User: The target is the energy transducer TonB from Sphingomonadaceae.

Target sequence: MMKARHYYLSAIAALGALGIASPGQAADAAFEAKVVKLVTAFYSYPRSAELRQEEGRARVRIVIAGSGKPVSIELVESTGSQILDREAVRIPTKVGTYPAPPGGSAYTIIVPIRWKIS

Starting minibinder: SYEDFLKVFDGYLESKGMTFEEFIKDKQNAIDFVDFIAKIAENPEDYDNLERFLEEYEKAVKASQ

All structures and outcomes here are predictions, with no binding measurements behind them. What does the binder mutation set A30W/Y47D/E51V do?

Advisor: It ranks far worse than the start, and its placement on the target is uncertain. Originally, binder Glu51 hydrogen-bonds to target Ser48 and the Arg47 backbone, binder Tyr47 hydrogen-bonds to target Gln82, and binder Ala30 grazes target Leu51. Valine cannot make glutamate's bonds, though any of the mutations could contribute.

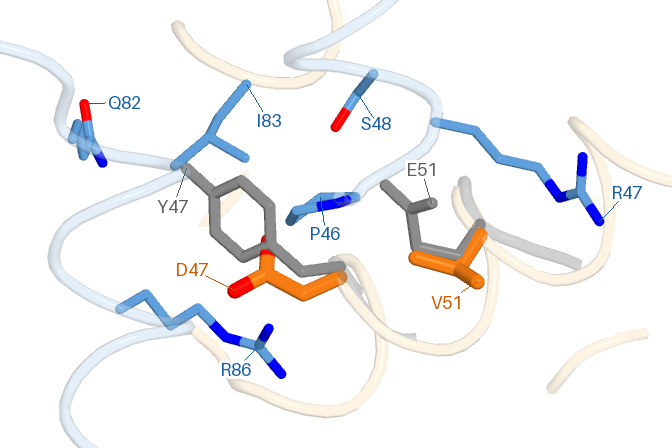
E51V and Y47D overlaid on the earlier pose near target Arg47, Ser48, Gln82 and Arg86, with old side chains gray, new ones orange and target residues blue. Each close-up shows one of several predicted models, with close polar atoms joined by dashes; only those that persist from model to model count as bonds in the text.

User: What about E51D alone?

Advisor: This variant ranks worse, with no reliable bound arrangement. Aspartate keeps the charge but is a carbon shorter, so in this setting it may not reach glutamate's hydrogen-bond partners.

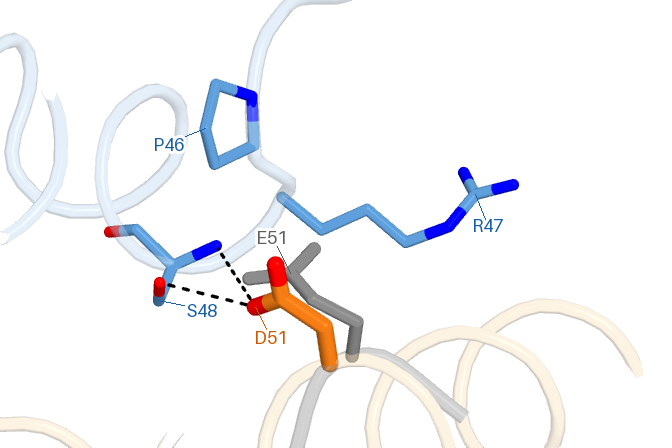
E51D beside target Pro46, Arg47 and Ser48.

User: And A30V/E58K?

Advisor: A much weaker binder is expected. Binder Glu58, on helix 4, forms a salt bridge with target Arg47, which lysine would probably repel. The variant's contacts are unresolved, and the added bulk at binder position 30 may also matter.

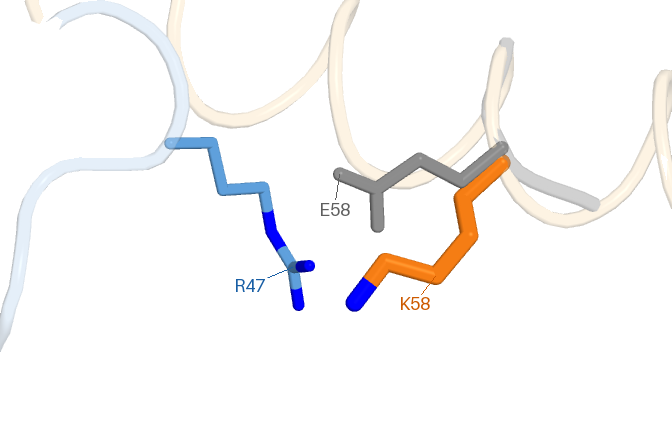
E58K overlaid on the earlier pose beside target Arg47.

User: How does I31V fare?

Advisor: It ranks about the same, so the start remains the incumbent. Both side chains rest against target Leu51 from binder helix 3, suggesting that isoleucine's extra carbon adds little.

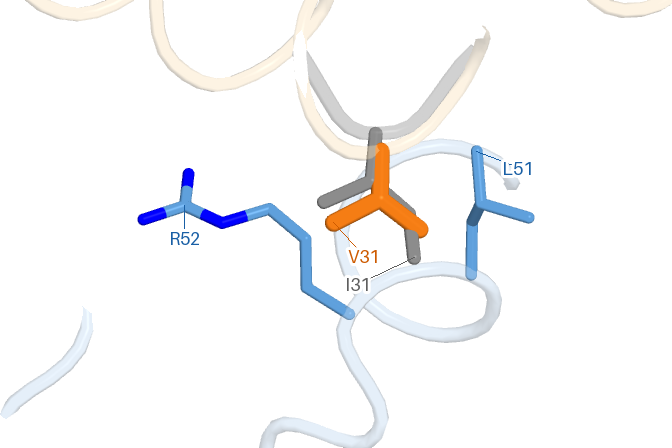
I31V near target Leu51 and Arg52.

User: What happens with A30M?

Advisor: The design ranks worse. Alanine only brushes target Leu51, and the methionine variant cannot be placed with confidence. There may be too little room for a long side chain.

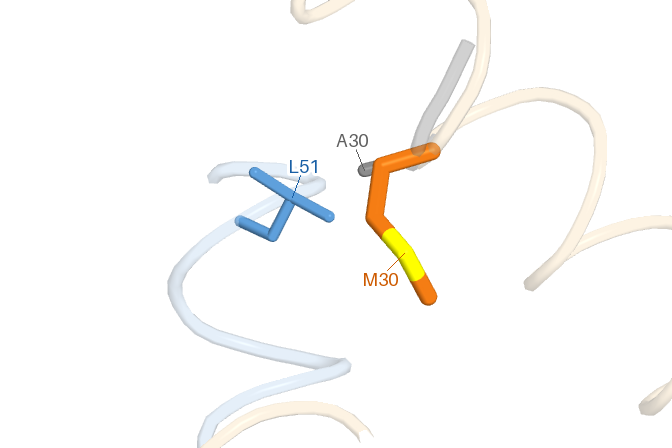
A30M beside target Leu51.

User: And E51D/L54M?

Advisor: That pair is expected to bind more weakly, and its position is unclear. Besides shortening the acid, it replaces binder Leu54, which lies against target Arg47 and Ser48. E51D alone also ranks worse, so methionine cannot be singled out.

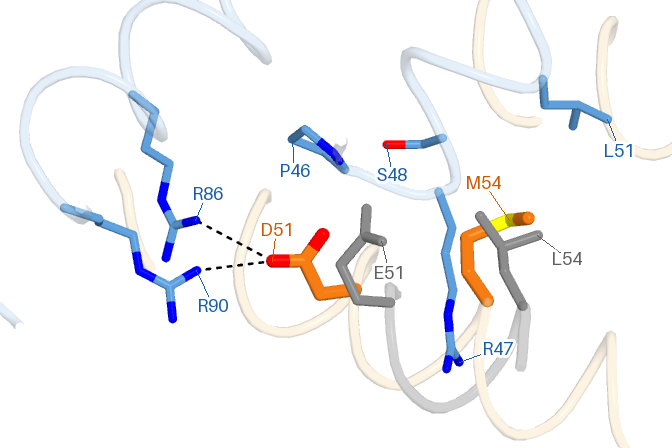
E51D and L54M with target Pro46, Arg47, Ser48 and Leu51.

User: What does D48E/E51F do?

Advisor: It ranks far worse, without a dependable model of the complex. Binder Asp48 pairs with target Arg90, and glutamate at least preserves that charge. Phenylalanine cannot supply binder Glu51's side-chain hydrogen bonds, making it the likelier, though unproven, cause.

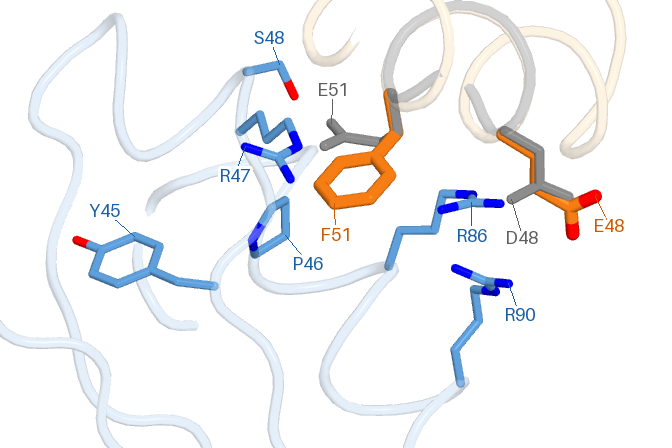
E51F and D48E overlaid on the earlier pose near target Arg47, Ser48, Arg86 and Arg90.

User: How about E58Q?

Advisor: A weaker binder is predicted, with no clear docking position. Glutamine has roughly glutamate's size without its charge, which suggests that the salt bridge to target Arg47 matters.

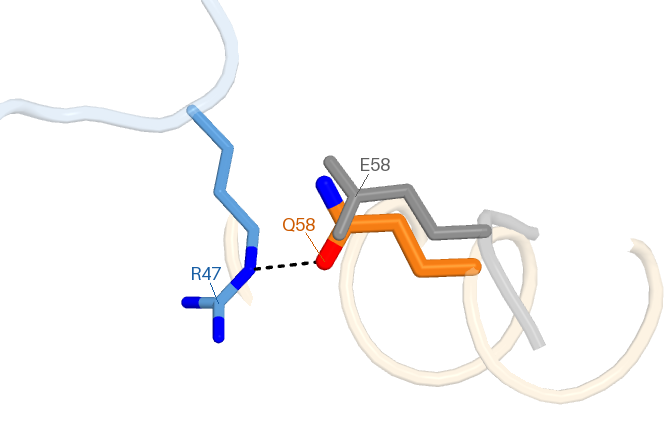
E58Q beside target Arg47.

User: And A38L?

Advisor: This ranks better and becomes the incumbent. On binder helix 3, alanine scarcely reaches target Arg52 and Gln82, whereas leucine settles against target Arg52 and Ile83. The larger nonpolar side chain probably fills spare space at the interface.

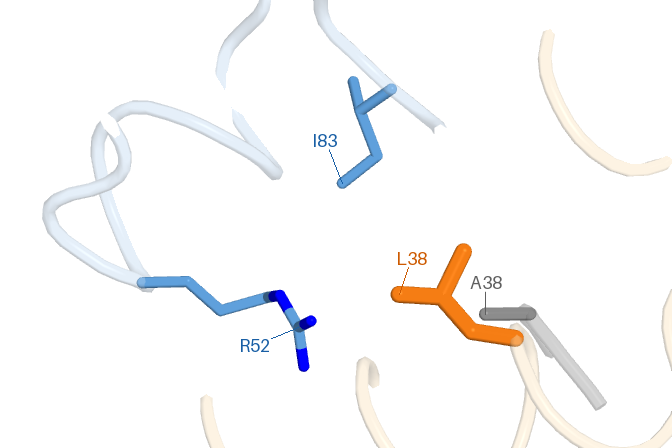
A38L with target Arg52 and Ile83.

User: What does Y47S/E51Y/E55Q do on that background?

Advisor: It ranks far worse than the incumbent, and its contacts cannot be assigned. Serine removes the binder ring lying on target Arg86, while the other mutations neutralize two acids beside target Arg47. Lost packing and lost charge could both contribute.

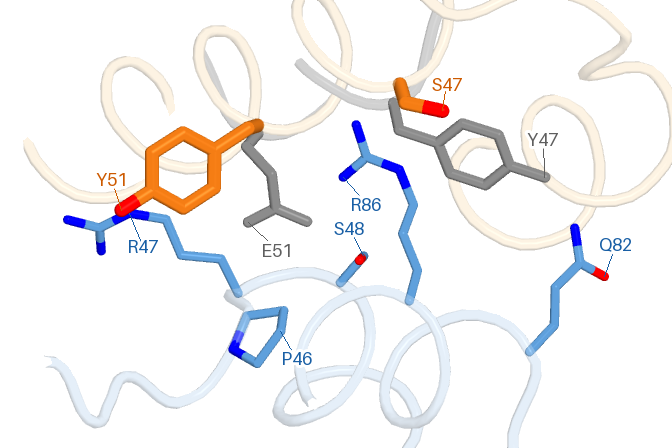
E51Y and Y47S overlaid on the earlier pose near target Arg47, Ser48, Gln82 and Arg86.

User: And E51D, with binder Leu38 present?

Advisor: The variant is expected to be a much weaker binder and has no trustworthy placement. The leucine apparently does not compensate for shortening the acid that bonds to target Arg47 and Ser48.

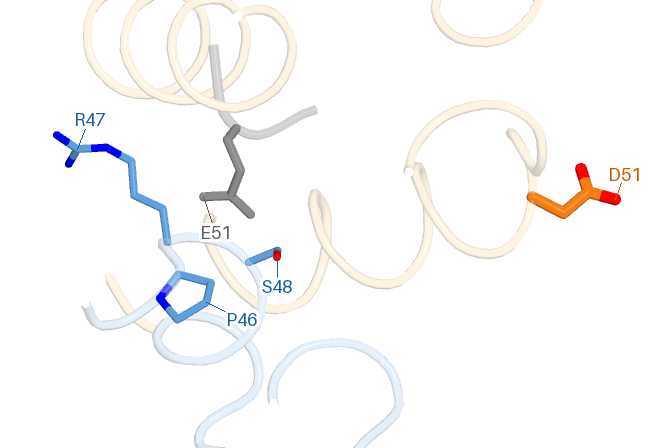
E51D overlaid on the earlier pose beside target Pro46, Arg47 and Ser48.

User: How does D35N/P44D fare?

Advisor: It ranks better, and both mutations carry forward. Binder position 35 trades a salt bridge with target Arg52 for a hydrogen bond. On helix 4, binder Pro44 offers target Arg86 a backbone hydrogen bond, whereas Asp44 forms a salt bridge. That new pairing plausibly helps, but neither mutation is tested alone.

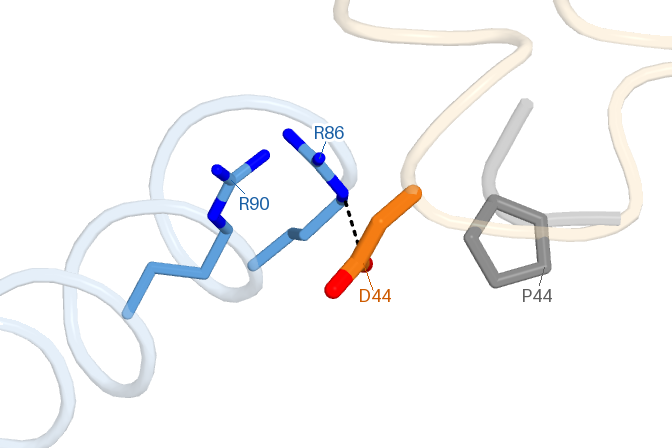
P44D near target Arg86 and Arg90.

User: What about L38V/Y47R/E51V?

Advisor: Much weaker binding is expected, with no settled geometry. The binder's leucine against target Ile83 shrinks, a positive charge replaces the ring beside target Arg86, and the hydrogen-bonding acid at binder position 51 disappears. Each is a plausible cost.

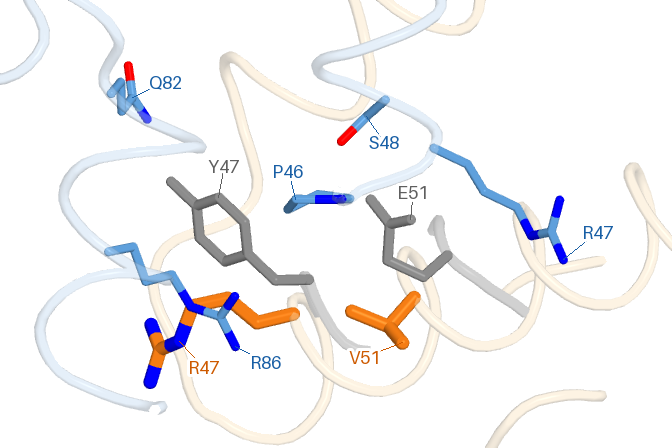
E51V and Y47R overlaid on the earlier pose near target Arg47, Ser48, Gln82 and Arg86.

User: And F36S/A41L/E51D?

Advisor: This variant ranks better and takes over as the incumbent. Binder Asp51 gives up glutamate's contacts with target Pro46 and Ser48, but keeps the bond to target Arg47's backbone and adds a salt bridge to its side chain. Binder Glu55 now pairs with that arginine too.

Elsewhere, binder Tyr47 gains packing against target Ile83, and binder Leu38 gains a backbone hydrogen bond with target Gln82 while leaving target Arg52. Binder Val34 and Asp48 lose contact with target Ser48 and Arg86, respectively.

Since E51D alone ranks worse on earlier backgrounds, context seems decisive. Binder positions 36 and 41 make no lasting target contact before or after, so contacts do not explain their role. They might shift how the helices sit.

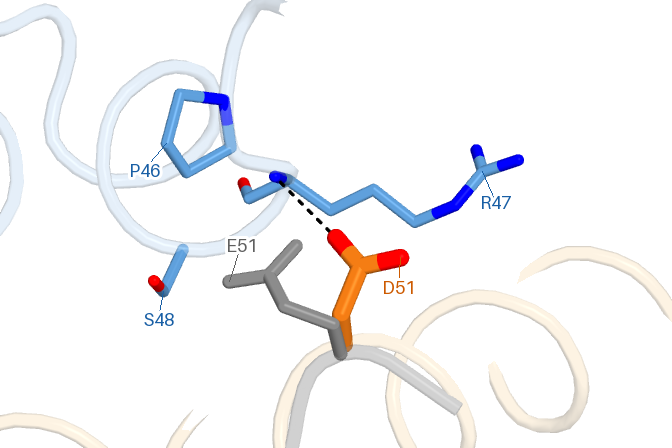
E51D with target Pro46, Arg47 and Ser48.

User: What does E42Q/L54Y do?

Advisor: It ranks far worse. Binder loop residue 42 only skims target Arg86 either way. Binder Tyr54 retains leucine's contacts with target Ser48 and Leu51 but loses Arg47, and binder Glu58 ends up near the like-charged target Glu50. The bulky ring may disturb this region, though its effect is not isolated.

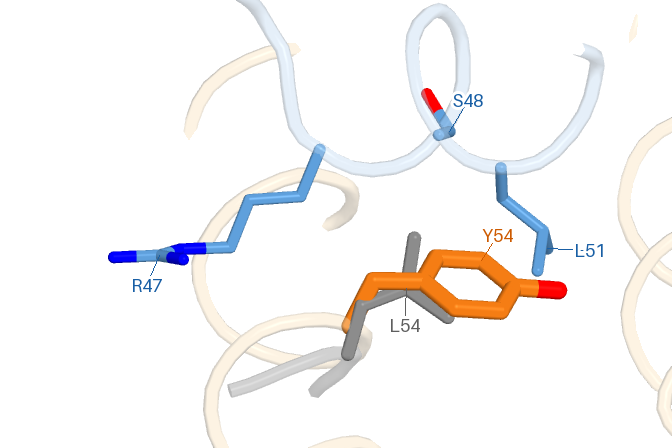
L54Y beside target Arg47, Ser48 and Leu51.

User: How about D26N/L38E/L50I?

Advisor: This is expected to be a far weaker binder. Binder Glu38 gains a salt bridge to target Arg52 but loses leucine's contacts with target Gln82 and Ile83. Binder residue 50 loosens against target Ser48, and binder Glu55 loses its bridge to target Arg47. Binder residue 26 has no stable target contact in either form. The new charge pair seemingly cannot offset the losses.

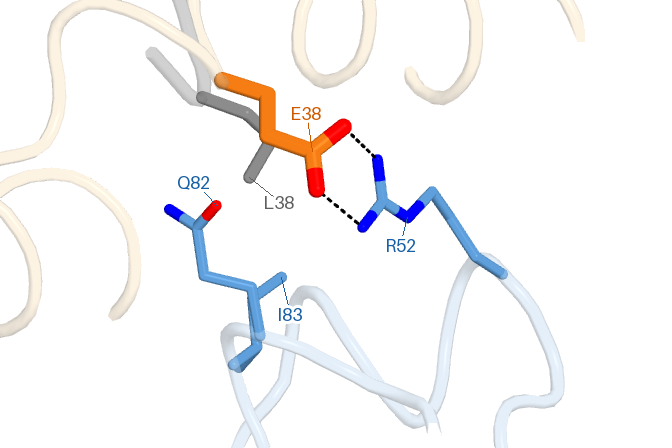
L38E near target Arg52, Gln82 and Ile83.

User: And N35D/L38D/L41A?

Advisor: It ranks far worse than the incumbent. Both new aspartates pair with target Arg52, and binder Asp38 hydrogen-bonds to target Gln82. However, leucine's packing against target Ile83 is gone, as are the bridges from binder Asp51 and Glu55 to target Arg47. Binder residue 41 still lacks a steady contact, but could act indirectly.

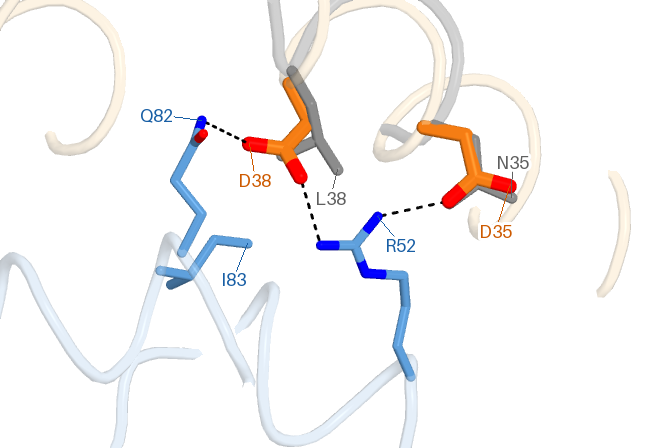
L38D and N35D near target Arg52, Gln82 and Ile83.

User: Which design ranks best overall?

Advisor: The one carrying D35N/F36S/A38L/A41L/P44D/E51D, which ranks far better than the start and has a confidently predicted interface.

Its sequence: SYEDFLKVFDGYLESKGMTFEEFIKDKQNAIDFVNSILKILENDEDYDNLDRFLEEYEKAVKASQ

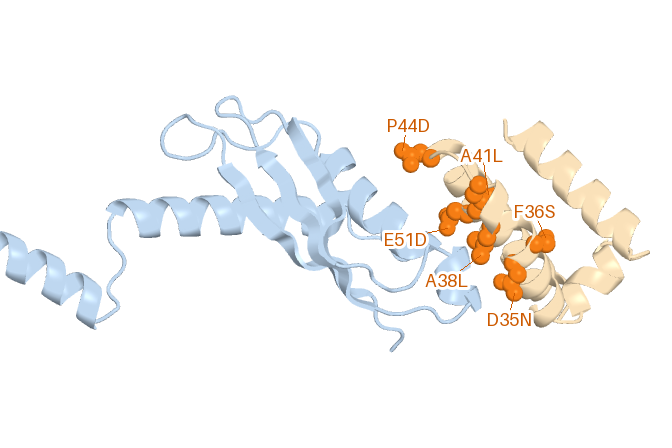
The whole final complex, with the target pale blue, the binder pale orange and side chains that differ from the start as orange spheres.

User: What does this target want from a binder?

Advisor: The predictions favor acids along binder helix 4 facing the target's arginines. Binder Asp51, Glu55 and Glu58 surround target Arg47, binder Asp44 pairs with target Arg86 and Arg90, and binder Asp48 also engages that Arg90.

They also favor nonpolar packing. Binder Leu38 and Tyr47 cover target Ile83, while binder Leu50 and Leu54 meet target Ser48. Around target Leu51 sit binder Lys27, a small Ala30, and isoleucine or valine at 31. A neutral hydrogen-bonding residue at binder position 35 appears sufficient for target Arg52.

On the binder, they disfavor removing the charge at 58 or enlarging 30. Variants with a non-acidic 51, a replaced Tyr47, an acidic 38 or tyrosine at 54 also rank far worse, though always alongside other mutations. Aspartate at 51 is favored only in the combination that includes F36S/A41L, so its value probably depends on the surrounding design.